A protein surface that mixes aromatic rings and prolines with charged side chains poses an awkward chemical problem. A binder gains by shielding the nonpolar groups from water, but pays for every polar group it buries without a partner. The surface here belonged to the chi subunit of DNA polymerase III from a Xanthomonadales bacterium, and the binder was a 118-residue nanobody. All structures and binding outcomes below came from computation, and none was measured.

Target sequence: MQVRFYQPETRFADDPQACLLGLVSQCYERGERVAWLVDDSATAALVDRRLWETPADSFIPHQIAGQDDDQACPVLILPSPHAPGARPVVINQRSAAVTTAAERVLELIPGDPSGQQQARQRWRAYQASGIKPELVRL

Starting nanobody sequence: QVQLVEYGGGSVQAGGYLRLSCVASGSITKIYAMGWYRQAPGKERELVASITSGGSTNYADSVKGRFTISRDNAKNTVYLQMNSLKPEDTAVYYCAAIIRDEGLKKYWGQGTQVTVSS

Structure prediction before any mutation:
């Protein structure tokens, strides 16, 4: 399992989630199925809205988990306690580290100190499970 | 093959109205979502409005209260009622659809010009 923590550059400083939206667009263009993990339904609704509102190259097929056609959807938003299933790409916006067998895990380093501390805790959790996370600047 | 064709674009004075329609044709099992995006000269394409098969709608803040998206499932058609038009609404308007056809696939129309004169 490959784990990457993305450090947003200046253009994403005010909107770090736009970094993840760009990565999802790349995954969709490559035919890679995505599980987007969030802690709660309020965050799921925000991600869902952002995926509709993203300009140029947007309108990526996506939905919040719990519908009959979830398996057909290229991008699935999963509030806790939904599991990512067999999707090869997992975007983690949950407080806990990913413990499922994914090919790639995408982590975002947030701009606020509390979120940065939580990201460090997830990084250490990956190391403790024998994974060497990478830092990627965008 | 699935095709999307937009109708109803044109020129109108500020404060006026237009109604856009977009017809999806071809081998269509189910339309998951339809929507409208727009692109003004020198700007990136942006969401205007979207509607899902379950009836959930989403609107850009700049059009809330002025624009209404609706659909006719029997005709595979989405509409955009645009009221109280402003010069800043001038753009090419693109229809988009997510259609179940051996998987969920995204389709775009060719666009229709909307011009709002002051």

Residues were numbered sequentially along each chain, without an antibody numbering scheme. In the starting model, the binder's Ala33, Leu47 and Ile98 lay against the target's Trp52, while its Tyr37, Ala96, Ile98, Lys106 and Trp108 surrounded the target's Phe59. Each step altered the best design so far and was compared with it.

Step 1 changed alanine 96 to glutamine and leucine 104 to tyrosine, both in the CDR3 loop. Predicted binding was worse than that of the starting design. Ala96 had touched the target's Phe59, and Leu104 its Pro61, Ala72, Cys73 and Pro74. The variant could not be placed reliably, so its contacts were unknown. Either larger, more polar side chain might have fitted these nonpolar neighbors poorly.

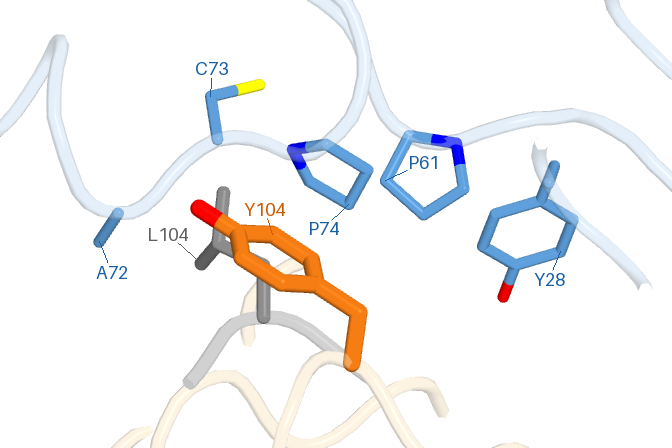
Leucine 104 to tyrosine near the target's Pro61, Ala72, Cys73 and Pro74, with the old side chain gray, the new one orange and target residues blue. Only one of the repeated predictions is pictured each time, with dashes for its possible hydrogen bonds; the text goes by what most predictions agree on, which may be fewer bonds.

Step 2 changed asparagine 58 to glutamine in CDR2 and leucine 104 to methionine. The model suggested that recognition of the target was essentially unaffected. The longer Gln58 kept its contact with the target's Arg49 and reached Trp52 too. Met104, still hydrophobic, retained the target's Pro61, Cys73 and Pro74 but lost Ala72. Neither substitution was kept.

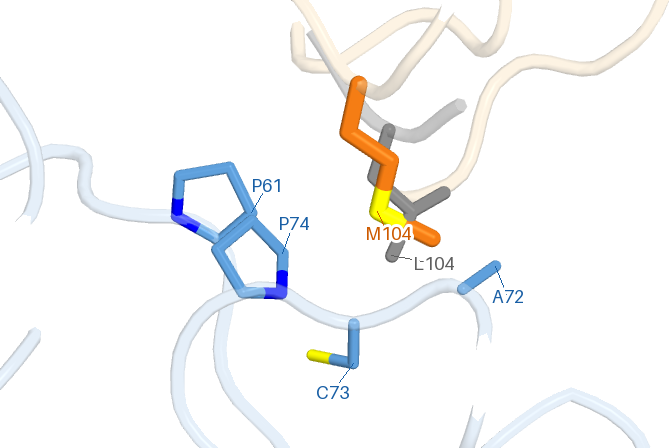
Leucine 104 to methionine, with the target's Pro61, Ala72, Cys73 and Pro74.

Step 3 changed isoleucine 98 to tyrosine and arginine 100 to glycine in CDR3. The pair was classed as reducing predicted affinity. Ile98 had nestled among the target's Trp52, Phe59 and Pro61, whereas Arg100 only grazed Asp69 and Ala72. No dependable complex emerged. Tyrosine may have been too bulky, or glycine may have loosened the loop.

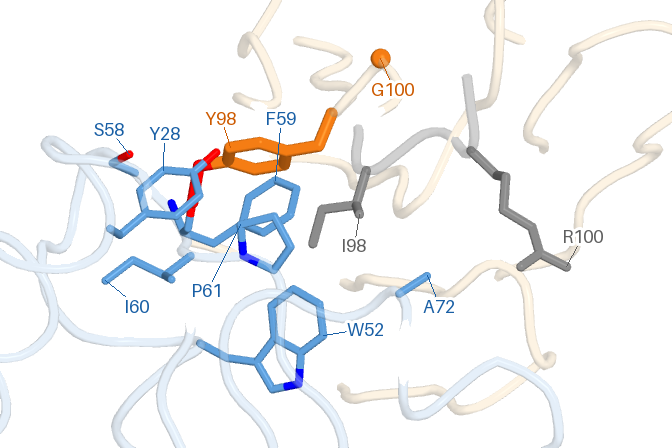
Isoleucine 98 to tyrosine and arginine 100 to glycine, with the target's Trp52, Phe59, Pro61 and Ala72.

Step 4 changed asparagine 58 to aspartate and tyrosine 59 to leucine in CDR2. Computed affinity worsened. Asn58 had rested against the target's Arg49, while the binder's Tyr59 had no lasting contact. An acid might seem a good partner for arginine, but the target's Glu53 was also nearby. With two changes and an uncertain binding geometry, the cause remained open.

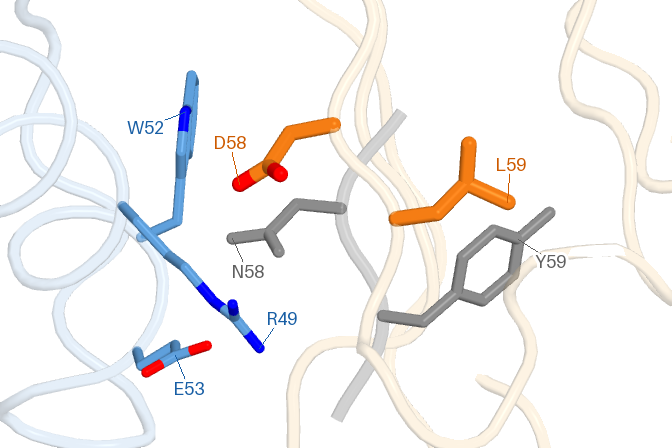
Asparagine 58 to aspartate and tyrosine 59 to leucine, with the target's Arg49, Trp52 and Glu53.

Step 5 changed arginine 100 to phenylalanine and lysine 106 to histidine in CDR3. Modelled binding fell below that of the best design so far. Lys106 had stretched along the target's Ser58, Phe59 and Pro61 and hydrogen-bonded to the Ser58 backbone. The variant's position was unresolved. A shorter, mostly neutral histidine might not reproduce those contacts, though the pair also removed a positive charge near the target's Asp69.

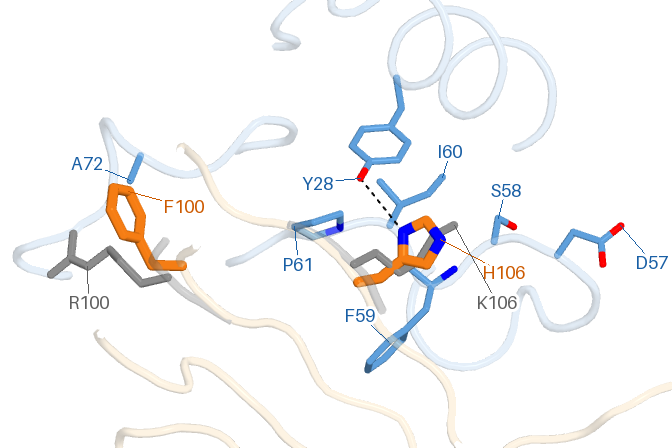
Arginine 100 to phenylalanine and lysine 106 to histidine, with the target's Ser58, Phe59, Pro61 and Ala72.

Step 6 changed lysine 30 to histidine in CDR1 and leucine 104 to glutamate. The model suggested that this hindered recognition, and it gave no trustworthy complex. Lys30 had only brushed the target's Asp69. Glutamate was the likelier culprit, since it would bring a charge to the largely nonpolar patch that Leu104 had covered, but it was not tested alone.

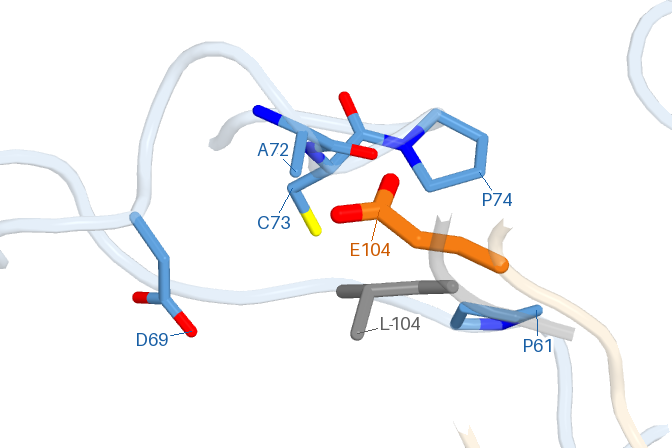
Leucine 104 to glutamate, overlaid on the earlier design's pose, with the target's Pro61, Asp69, Ala72, Cys73 and Pro74.

Step 7 changed asparagine 58 to serine and leucine 104 to phenylalanine. The pair was predicted to be affinity-neutral. Ser58 left the target's Arg49 and scarcely reached Trp52 and Glu53. Phe104 kept all of leucine's partners and added the target's Gln63 and Asp69, while the binder's Arg100 gained hydrogen bonds to Gln63 and Gln67. However, the binder's Tyr37 and Leu47 lost their hold on Trp52. Gains and losses apparently cancelled, and the starting design stayed in place.

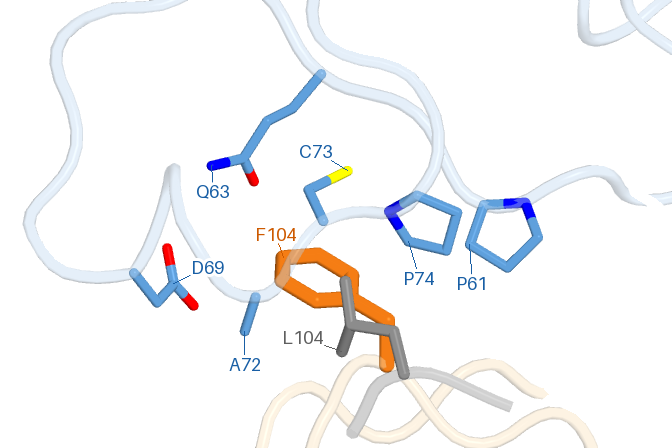
Leucine 104 to phenylalanine, with the target's Pro61, Gln63, Asp69, Ala72, Cys73 and Pro74.

Step 8 changed lysine 106 to arginine. Predicted affinity improved. Arginine preserved lysine's contacts, including the hydrogen bond to the target's Ser58 backbone, and added a contact with Tyr28 and a salt bridge with Glu29. Its longer reach and broad guanidinium group probably let it serve both the nonpolar surface and the acid beyond. The binder's Leu104 also gained a main-chain hydrogen bond with the target's Ala72. This became the best design so far.

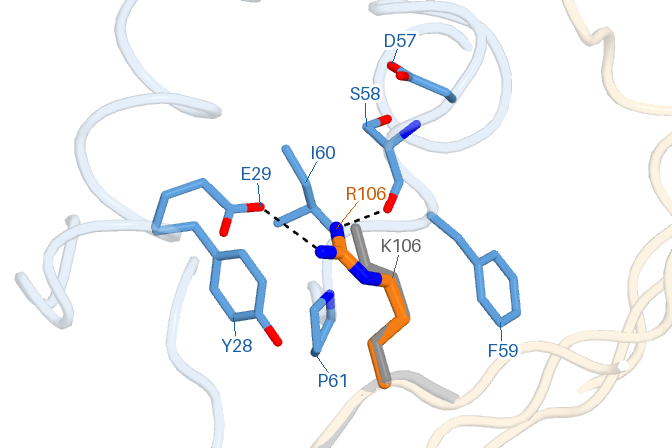
Lysine 106 to arginine, with the target's Tyr28, Glu29, Ser58, Phe59 and Pro61.

Step 9 changed serine 56 to threonine in CDR2 and arginine 106 back to lysine. Binding was predicted to be weaker than that of the best design so far. Neither residue at position 56 engaged the target consistently. Lysine kept the target's Ser58 and Phe59 but gave up Tyr28, Pro61 and the Glu29 salt bridge, suggesting that positive charge alone was insufficient here.

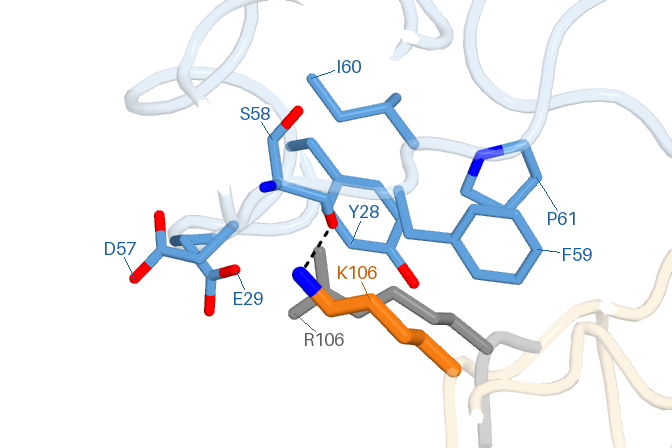
Arginine 106 to lysine, with the target's Tyr28, Glu29, Ser58, Phe59 and Pro61.

Step 10 changed lysine 30 to arginine and glycine 35 to proline in CDR1. The model suggested little effect on recognition. Lys30 had by now formed a salt bridge with the target's Asp69, which arginine did not maintain. Proline pressed against the target's Phe59, where glycine had hardly reached. The binder shifted, bringing its Ala33 and Leu47 onto that ring and taking Tyr37 and Ala96 off it. This exchange of contacts was not carried forward.

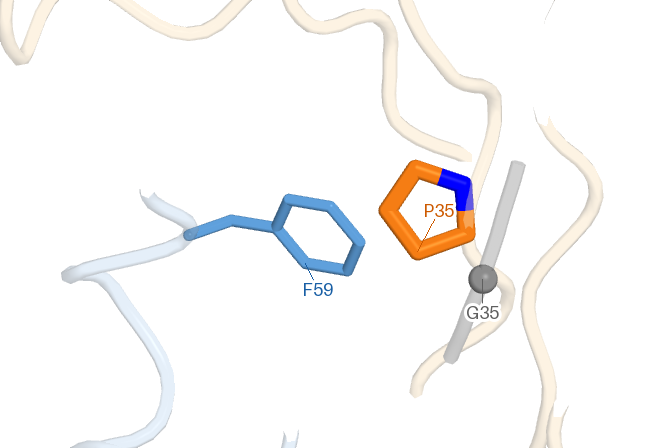
Glycine 35 to proline beside the target's Phe59.

Step 11 changed lysine 30 to histidine and arginine 106 to tyrosine. The pair was classed as strongly reducing predicted affinity, with no reliable placement of the binder. The old residues had formed salt bridges with the target's Asp69 and Glu29, respectively. Removing both positive charges together plausibly explained the size of the loss.

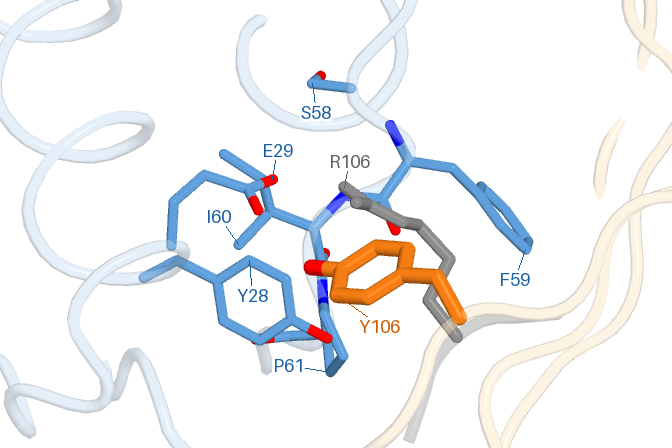
Arginine 106 to tyrosine, overlaid on the earlier design's pose, with the target's Tyr28, Glu29, Ser58, Phe59 and Pro61.

Step 12 changed leucine 104 to asparagine. Computed affinity declined, and the arrangement of the complex became uncertain. Leucine had covered the target's Pro61, Ala72 and Cys73. Because asparagine is similar in size and was the only change, polarity was the likely problem: an amide gives up favorable bonds to water when it lies against such a surface.

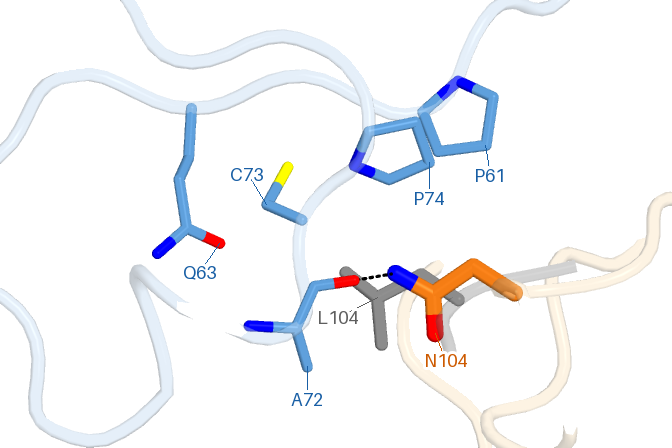
Leucine 104 to asparagine, with the target's Pro61, Ala72, Cys73 and Pro74.

Step 13 changed alanine 33 to isoleucine in CDR1 and serine 56 to threonine. Modelled binding surpassed that of the best design so far. Alanine had touched only the target's Trp52, whereas isoleucine spanned Trp52 and Phe59. Thr56 hydrogen-bonded to the target's Glu53, which serine had not done. The binder shifted, its Tyr32 meeting Trp52, Ser50 meeting Phe59 and Asn58 bonding to the Glu53 backbone. Its Leu47 left Trp52 and Glu53, and Leu104 lost the main-chain bond to Ala72.

Threonine had found no partner in step 9, so its contact may have depended on this shift. Both substitutions were kept, although their contributions could not be separated.

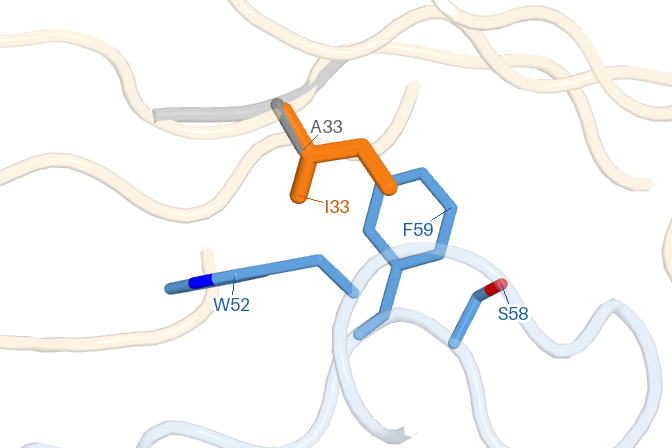
Alanine 33 to isoleucine, with the old binder overlaid on the new pose beside the target's Trp52, Ser58 and Phe59.

Step 14 changed glycine 103 to aspartate in CDR3. The model suggested that this severely hindered recognition, and it found no convincing complex. Glycine had made only glancing contact with the target's Asp69. Aspartate could have repelled that acid or prevented a backbone conformation that glycine allowed. Even a residue with little contact could evidently matter greatly.

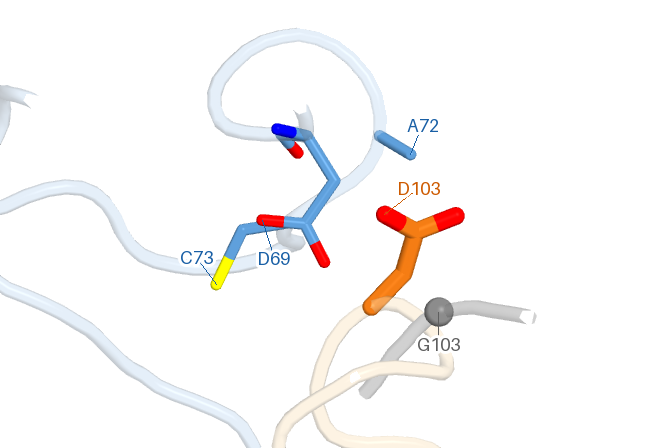
Glycine 103 to aspartate, overlaid on the earlier design's pose, with the target's Asp69, Ala72 and Cys73.

Step 15 changed glycine 54 to aspartate in CDR2 and isoleucine 98 to valine. The pair was predicted to enhance affinity. Position 54 had no persistent contact before or after. The smaller Val98 retained the target's Trp52, Phe59 and Pro61 but released Ile60, and the binder's Arg106 regained contact with Pro61. Trimming the side chain may have eased the fit, though the contacts did not clearly explain the gain. Both substitutions were carried forward.

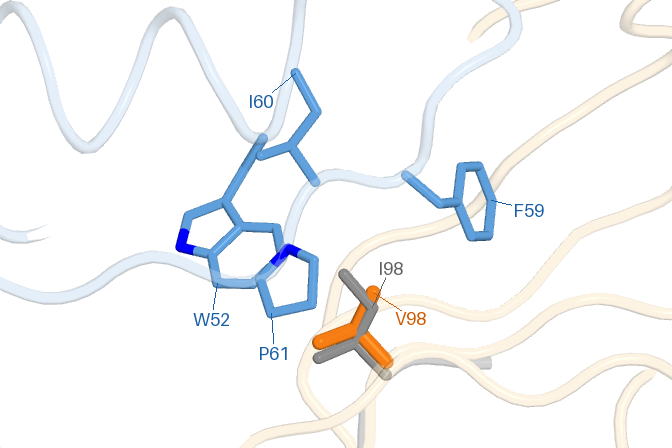
Isoleucine 98 to valine, with the target's Trp52, Phe59, Ile60 and Pro61.

Step 16 changed leucine 104 to isoleucine. Predicted affinity dropped. Leucine had been lying against the target's Pro61 and His62, whereas isoleucine met Ala72 and Cys73. The binder's Tyr32 gained a hydrogen bond to the target's Asp69, but its Asn58 and Arg100 lost theirs to the Glu53 backbone and Gln63. Moving the side chain's branch point appeared to disturb contacts well beyond this position.

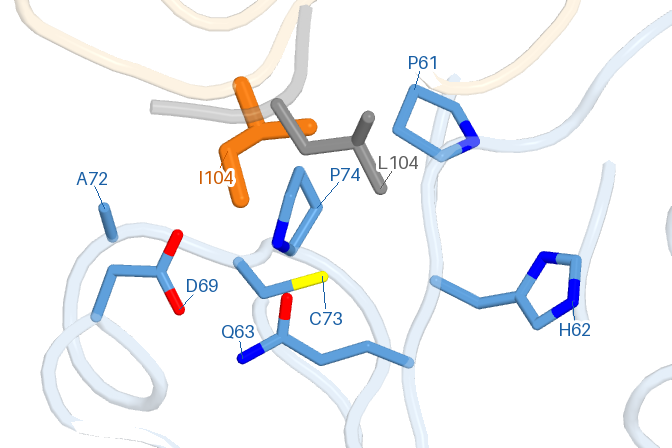
Leucine 104 to isoleucine, with the target's Pro61, His62, Ala72 and Cys73.

Step 17 changed glutamate 102 to arginine in CDR3 and, again, leucine 104 to isoleucine. Computed binding was better than that of the best design so far. This time isoleucine gave up the target's His62 but kept Pro61 and added Trp52 and Cys73. The binder's Ile33 also reached the target's Ser58, and Leu47 reached Phe59. Position 102 only skimmed the target's Asp69 in either form.

Comparison with step 16 showed that Arg102 made the difference in the presence of Ile104, perhaps by replacing repulsion from Asp69 with a weak attraction. Whether isoleucine was needed remained untested. Both substitutions were kept.

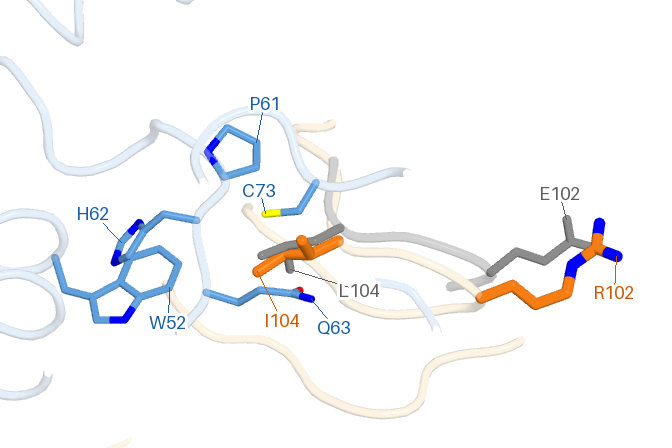
Glutamate 102 to arginine and leucine 104 to isoleucine, with the target's Trp52, Pro61, His62 and Cys73.

This design was the best overall, with a confidently modelled interface and far better predicted binding than the starting nanobody. It carried Ile33, Asp54, Thr56, Val98, Arg102, Ile104 and Arg106.

Final nanobody sequence: QVQLVEYGGGSVQAGGYLRLSCVASGSITKIYIMGWYRQAPGKERELVASITSDGTTNYADSVKGRFTISRDNAKNTVYLQMNSLKPEDTAVYYCAAVIRDRGIKRYWGQGTQVTVSS

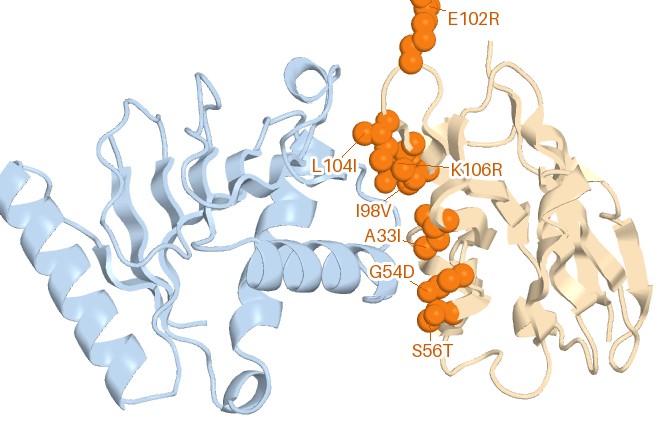
The whole final complex, with the target pale blue, the binder pale orange and side chains that differ from the start as orange spheres.

The predictions favored a binder that covered the target's Trp52, Phe59 and Pro61 with compact hydrophobic side chains. The binder's Ile33, Val98 and Ile104 did this, supported by Tyr32, Tyr37, Leu47, Ser50 and Ala96. Position 104 appeared to need a nonpolar residue, with the best shape depending on its neighbors. Around this center, the predictions favored positive and polar groups facing the target's acids: the binder's Arg106 at Glu29, Arg100 at Asp69 and the nearby glutamines, and Thr56 and Asn58 at Glu53.

The clearest things to avoid were aspartate in place of the binder's Gly103, asparagine at 104 and a return to lysine at 106. Evidence from paired substitutions also argued, less firmly, against bulky polar residues at 96 and 98, glutamate at 104, and removing the positive charges that faced the target's acidic rim.